# Side-chain swaps in a minibinder for a head decoration protein

The target is the head decoration protein from Actinomadura.

Target sequence: MFTPATRDAVMDGTSIAALCTHASLHTADPGGTGASEVAGGSYARVAVTWAASSGGTKTLTAAVTLQIPAGTTFTHFGLWSAVSGGTFRGGELLSALQSYPTGGTFDLSISIPST

Starting binder sequence: SRNIESEVTQKGDDEIVVDVQDEERKITMKVNKDGGVIGSVSIDTDDEEEARNFKEKAYKELKEFAKKAANMSFEELKEAAEEMRKKLEEIISQ

Predicted structure:
Amino acid sequence: MFTPATRDAVMDGTSIAALCTHASLHTADPGGTGASEVAGGSYARVAVTWAASSGGTKTLTAAVTLQIPAGTTFTHFGLWSAVSGGTFRGGELLSALQSYPTGGTFDLSISIPST
Amino acid sequence: SRNIESEVTQKGDDEIVVDVQDEERKITMKVNKDGGVIGSVSIDTDDEEEARNFKEKAYKELKEFAKKAANMSFEELKEAAEEMRKKLEEIISQ
Repeated sequence: MFTPATRDAVMDGTSIAALCTHASLHTADPGGTGASEVAGGSYARVAVTWAASSGGTKTLTAAVTLQIPAGTTFTHFGLWSAVSGGTFRGGELLSALQSYPTGGTFDLSISIPST
Repeated sequence: SRNIESEVTQKGDDEIVVDVQDEERKITMKVNKDGGVIGSVSIDTDDEEEARNFKEKAYKELKEFAKKAANMSFEELKEAAEEMRKKLEEIISQ
């Protein structure tokens, strides 16, 4: 899920909310650098905010909406320090593969368990 | 060997559902008449590497189907869904 550098920053006392300010979608495994990010159309990373942790789980305050270009299939989400460029903080498989032949919008919810 | 259940179902006149599962694993692919795909993959295991490997194999096949589905008629989607059912059975049987 998180990169090693992100885990180090959290263990050193930097909050997930401070590290992960934007979310992305990816057409393949983003690896350690955030590869394979969706591109084109009106797609852009979206700002996220996090609720206070509960039960060892960190959750977005609300689902965020991303614009999906036509002809896009995506499988992963990613977390970043910025809307563009920045540092890739980590990513994970979505609960389901999504394919949008004519485009549309996707609502992303994220919960990160401690276990 | 495991008991694998698989089924292709038409929901109304605009969606096809492929369900393949055994006691521990399930893959569901929904494709609508416009070629949109939602592919759900789950596995009940304590082995995180096994879960990741299974999901990656399943998502690879679902992604390949999704690429083709965008250019298919609904009748072609029905035929392709049956072929996909067989591929997903193979993934679960491994």

All structures and binding effects described here are computed, and none has been measured.

## 1. Positions 38 and 63

The binder takes two swaps, I to M at position 38 and K to W at position 63. Computed binding drops far below that of the starting design, which remains the current lead.

In the lead, I38 sits on the binder's fourth strand and brushes target A96, L97 and Q98, while K63, on its first helix, hydrogen-bonds to the backbone of target T27. The variant cannot be placed reliably on the target. Methionine gives up a strand-friendly branched shape and tryptophan adds considerable bulk, so either could be responsible.

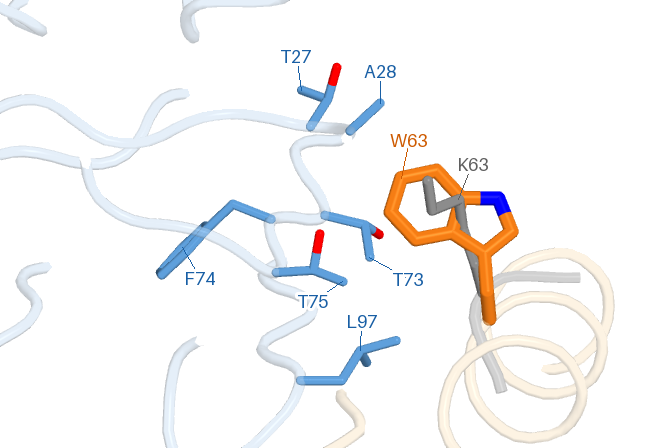
The binder's K63W swap near target T27, T75 and L97, with the old side chain in gray, the new one in orange and target residues in blue. Throughout, dashed lines are the polar contacts of just the one model drawn; the description keeps to bonds found in a majority of the models.

## 2. Positions 34 and 62

Next come D to Q at position 34 and L to W at position 62. The pair is predicted to be very harmful.

Binder D34, in a loop, grazes target P101, and L62, on the helix, lightly touches target L97. After the swaps, no dependable binding arrangement emerges. Tryptophan may crowd the helix, or glutamine may unsettle the loop, but their effects cannot be separated.

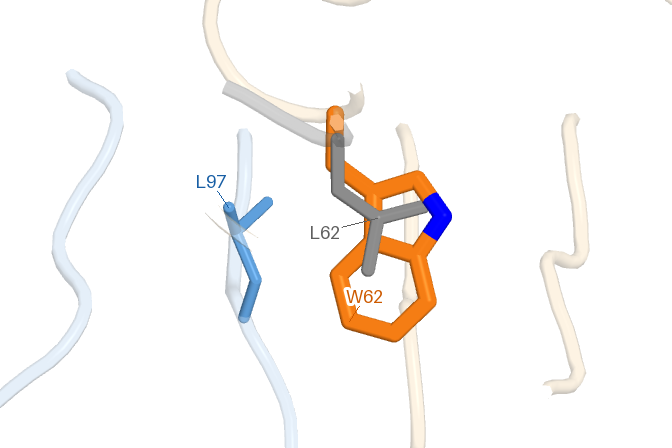
The binder's L62W swap beside target L97.

## 3. Position 37

Swapping V to T at position 37 leaves computed binding about level.

Binder V37, on the fourth strand, forms a backbone-to-backbone hydrogen bond with target S99, and T37 keeps it. Threonine has nearly the shape of valine and is similarly comfortable in a strand, which probably explains the tolerance. The lead retains valine.

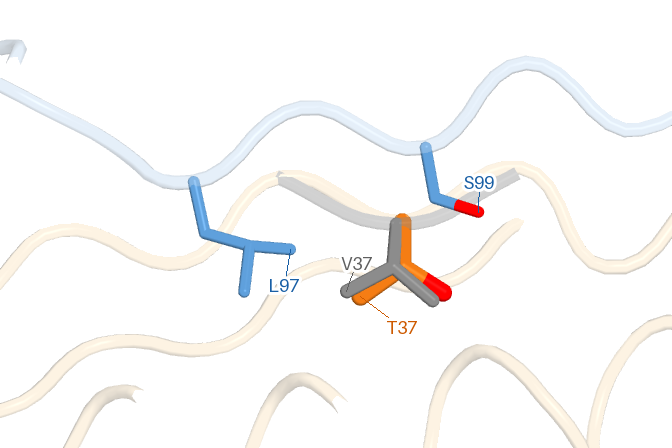
The binder's V37T swap near target L97 and S99.

## 4. Position 37

With V to H at position 37, the variant is far inferior by the score.

The strand's bond to target S99 can no longer be assessed, because the modelled complex becomes uncertain. Although that bond uses only backbone atoms, the side chain still has to fit. Valine and threonine are compact and branch at the beta carbon, whereas histidine's larger ring may obstruct the pairing of the strands.

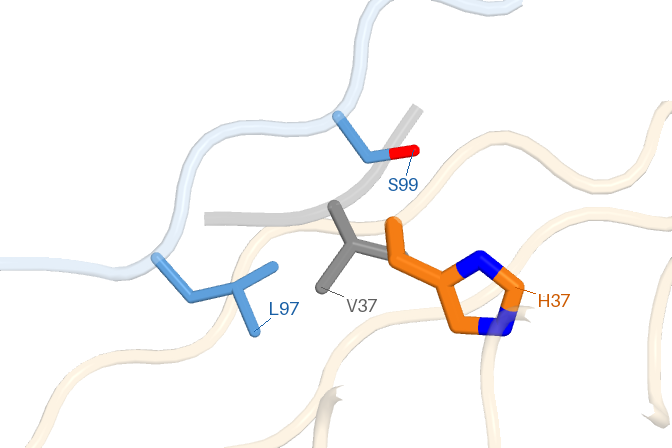
The binder's V37H swap near target L97 and S99.

## 5. Position 63

This variant swaps K to N at position 63, and computed binding goes down sharply.

The lead's lysine reaches from the helix to the backbone of target T27. With asparagine, the binder finds no convincing placement. Asparagine can donate hydrogen bonds too, but it may be too short to span this gap.

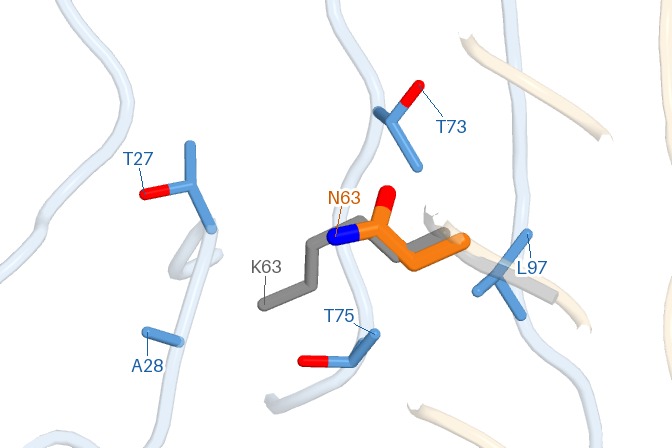
The binder's K63N swap near target T27, T75 and L97.

## 6. Position 34

The swap of D to P at position 34 is predicted to be harmful.

In the binder's loop, proline brushes target P101, as aspartate does, and also T102. Elsewhere, binder Y59 gains a hydrogen bond to the backbone of target A96. These added contacts do not explain the decline. Proline's rigid backbone may suit the loop poorly, and the lead keeps aspartate.

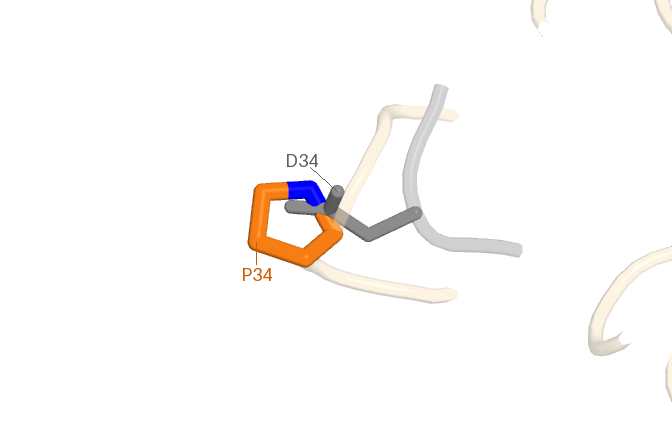
The binder's D34P swap, with no target residue close enough to be drawn.

## 7. Position 59

Changing Y to S at position 59 gives a variant far inferior by the score.

From the helix, the lead's Y59 rests against target L93 and L97 and hydrogen-bonds to the backbone of L94. With serine, the binder's position becomes unreliable. So small a side chain plausibly leaves the two leucines uncovered, and its hydroxyl lacks the reach of tyrosine's.

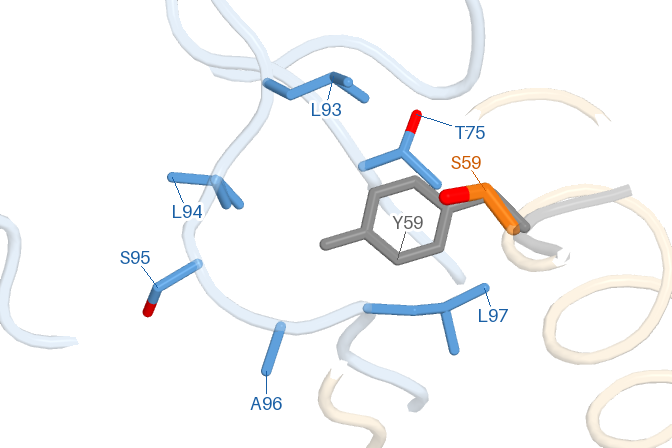
The binder's Y59S swap near target L93, L94 and L97, with the variant laid onto the earlier design's pose.

## 8. Position 59

Here the swap is Y to N at position 59, which is predicted to be roughly harmless.

Binder N59 only skims target L93 and L97 and lacks the bond to L94, while binder V37 gains side-chain contact with target S99. That gain may offset some of the loss, though the contacts do not really explain why asparagine is tolerated when serine is not. Neither the ring nor its hydrogen bond seems strictly required. Tyrosine stays in the lead.

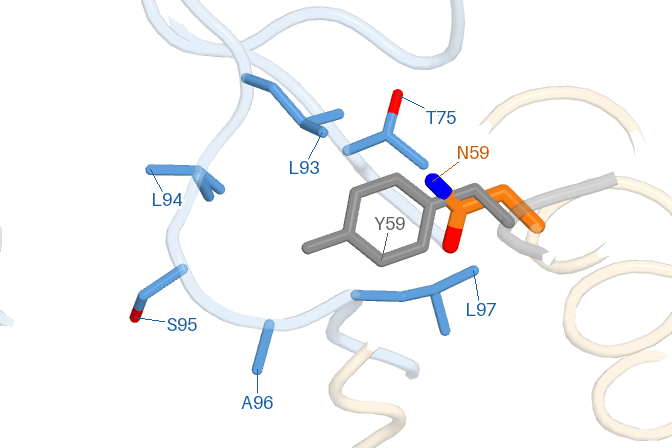
The binder's Y59N swap near target L93, L94 and L97.

## 9. Position 38

After a swap of I to G at position 38, computed binding falls steeply.

The lead's isoleucine makes only faint contact with target A96, L97 and Q98, yet the glycine variant has no trustworthy bound arrangement. The neighbouring binder residues, V37 and G39, bond through their backbones to target S99 and L97. A second consecutive glycine may make this strand too flexible to hold that pairing.

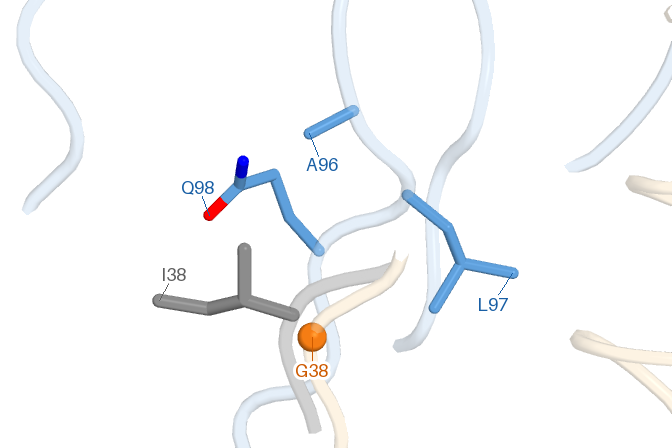
The binder's I38G swap beside target A96, L97 and Q98.

## 10. Position 34

The variant carrying D to W at position 34 is predicted to be far inferior by the score.

Binder D34 has just a glancing contact with target P101, too little to account for the model's failure to settle on a complex with W34. Aspartate often stabilizes turns, so the cause may lie in the binder's own loop. That would fit the setbacks with proline and with the glutamine-containing pair.

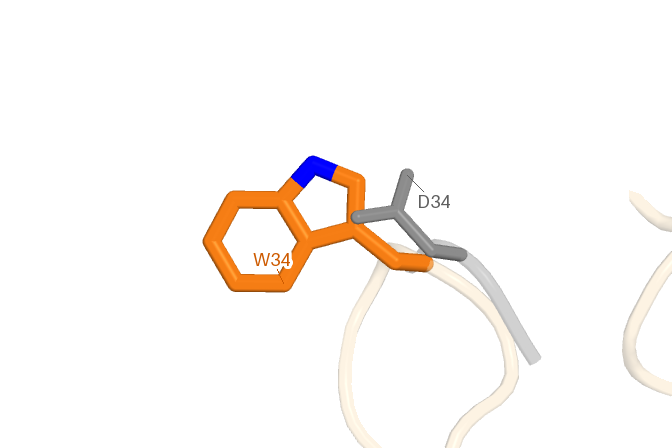
The binder's D34W swap, with no target residue near enough to appear.

## 11. Positions 56 and 63

Two helix swaps come together, E to P at position 56 and K to Q at position 63. Computed binding goes down.

Neither E56 nor P56 touches the target consistently. Binder Q63 preserves the hydrogen bond to target T27 and adds contact with L97, while binder Y59 loses its hold on that leucine. Glutamine thus appears long enough for the bond. Proline may distort the helix, but neither swap can be blamed alone, and neither is kept.

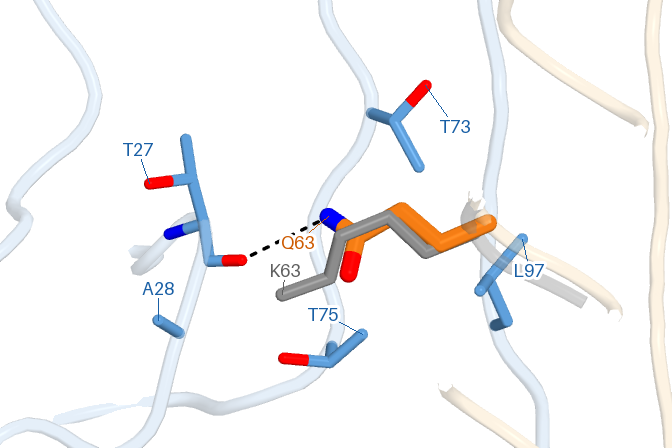
The binder's K63Q swap near target T27, T75 and L97.

## 12. Position 59

A swap of Y to K at position 59 is predicted to be strongly harmful.

Where tyrosine covers target L93 and L97 and bonds to L94, lysine leaves the binder without a credible placement. A likely reason is the cost of putting a charge against this oily patch, something the neutral asparagine avoids.

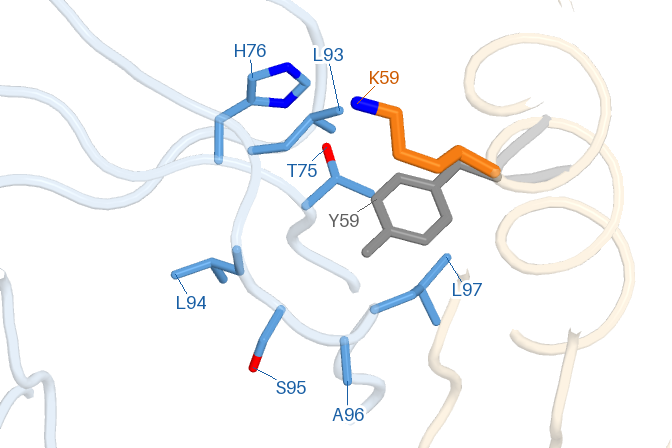
The binder's Y59K swap near target L93, L94 and L97, with the variant superimposed on the earlier design's pose.

## 13. Position 59

Replacing tyrosine again, Y to W at position 59 sends computed binding far down.

Tryptophan is aromatic and could in principle take over the contacts with target L93 and L97, but the resulting complex is too uncertain to read. Its double ring may be too wide for the space between the binder's helix and the target.

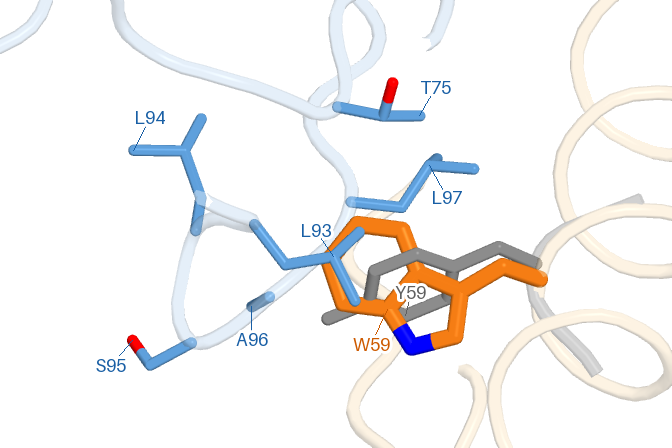
The binder's Y59W swap near target L93, L94 and L97.

## 14. Position 63

With K to I at position 63, the design is much inferior by the score.

Isoleucine's side chain cannot make the lead's hydrogen bond to target T27, and no reliable complex is predicted. Together with the asparagine and glutamine variants, this suggests that the position needs both reach and a polar tip.

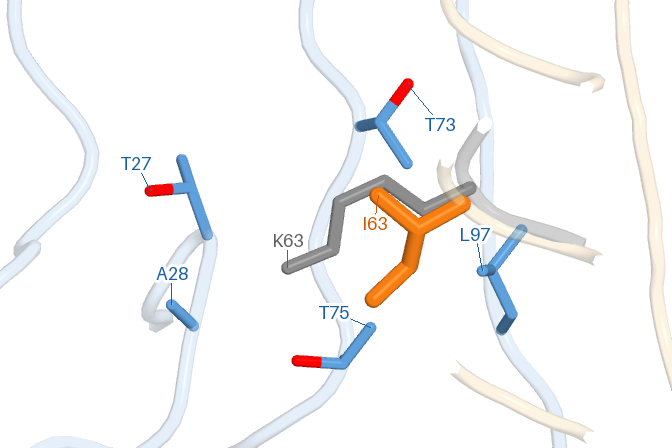
The binder's K63I swap near target T27, T75 and L97.

## 15. Position 59

The swap of Y to F at position 59 raises computed binding greatly, and this variant becomes the current lead.

Removing the hydroxyl costs the hydrogen bond to target L94, but the ring now nestles against T75 and A96 as well as L93 and L97. Binder V41 gains a backbone-to-backbone hydrogen bond with target S95, extending the strand pairing, and binder R52 forms a salt bridge with target E92.

The hydroxyl may have kept the ring from seating fully. Phenylalanine seems to fill the patch better than serine or asparagine, without lysine's charge or tryptophan's width.

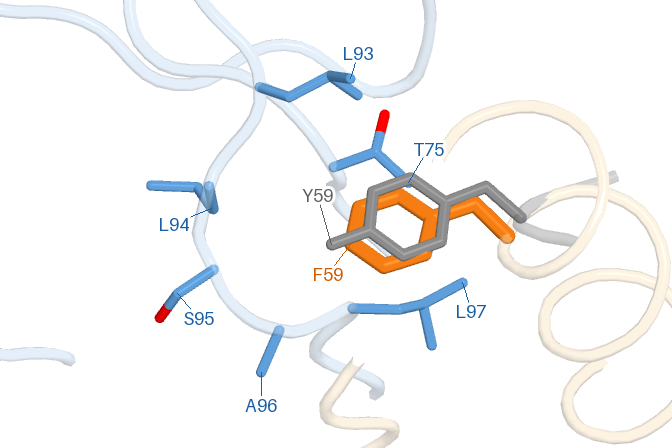
The binder's Y59F swap among target T75, L93, A96 and L97.

## 16. Positions 38 and 56

On the F59 lead, the swaps are I to V at position 38 and E to L at position 56. The variant is superior by the score, and both swaps pass into the current lead.

In the preceding lead, binder I38 lies against target Q98, and V38 keeps that contact and the branched shape. Binder E56 sits near the similarly negative target D29, whereas L56 leans on target L93. Trading repulsion for hydrophobic contact is a plausible source of the gain, although neither swap is tested alone.

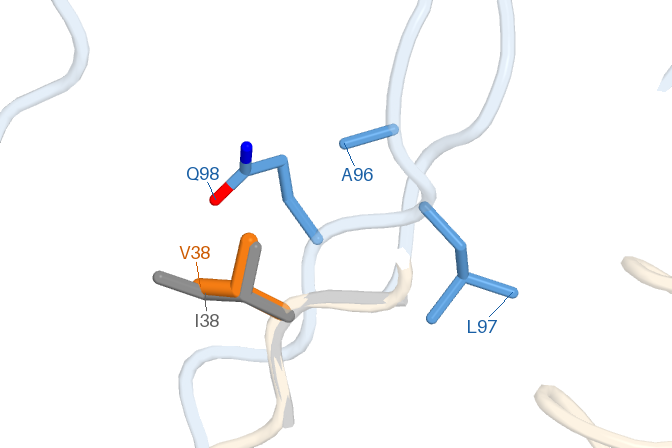
The binder's I38V swap beside target A96, L97 and Q98.

## 17. Position 48

Swapping E to F at position 48 is predicted to be about neutral, so the lead keeps glutamate.

On the binder's helix, E48 grazes target T115, and F48 makes fuller contact with it. T115 ends the target chain and may be too mobile or exposed for the extra contact to matter.

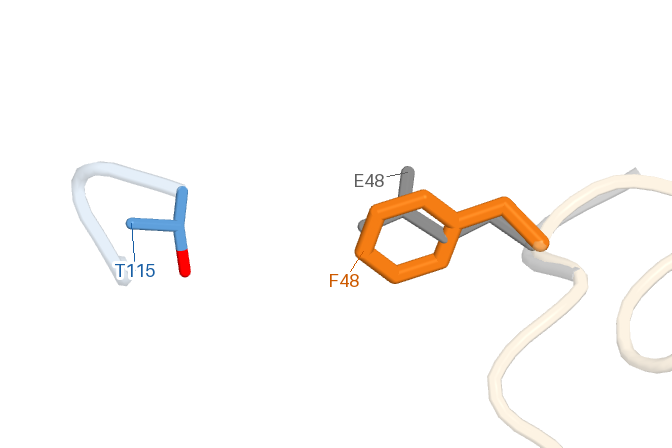
The binder's E48F swap beside target T115.

## The resulting design and what the target favors

The best design overall carries I38V, E56L and Y59F. It is far superior to the start by the score, and its interface is predicted with confidence.

Final binder sequence: SRNIESEVTQKGDDEIVVDVQDEERKITMKVNKDGGVVGSVSIDTDDEEEARNFKLKAFKELKEFAKKAANMSFEELKEAAEEMRKKLEEIISQ

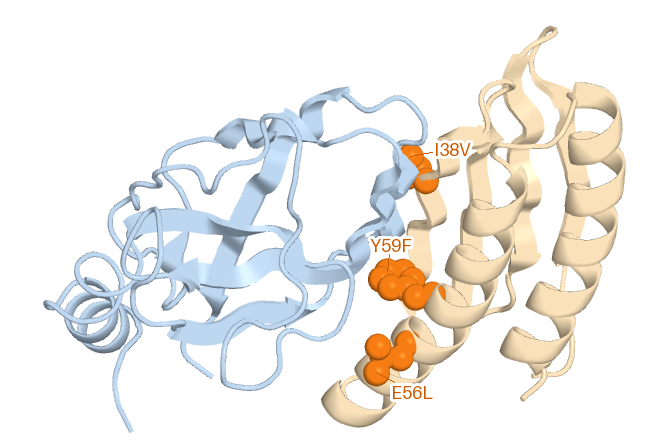
The whole final complex, with the target in pale blue, the binder in pale orange and side chains that differ from the start as orange spheres.

The predictions favor a binder strand paired with the target's backbone, with binder V37, G39 and V41 bonding to target S99, L97 and S95. Compact, beta-branched side chains suit this strand: valine or threonine at 37, and valine or isoleucine at 38, against target Q98.

On the binder's helix, they favor phenylalanine at 59, covering target T75, L93, A96 and L97. Around it, binder K55 and L56 meet target L93, and L62 meets L97. Polar contacts complete the interface, with arginine at 52 for target E92 and a long hydrogen-bond donor at 63, preferably lysine, for the backbone of target T27.

The predictions disfavor histidine at binder position 37, glycine at 38, serine, lysine or tryptophan at 59, and asparagine or isoleucine at 63. Aspartate is best left in the loop at 34. With less certainty, since the evidence comes from paired swaps, they also argue against proline or a negative charge at 56 and tryptophan at 62 or 63.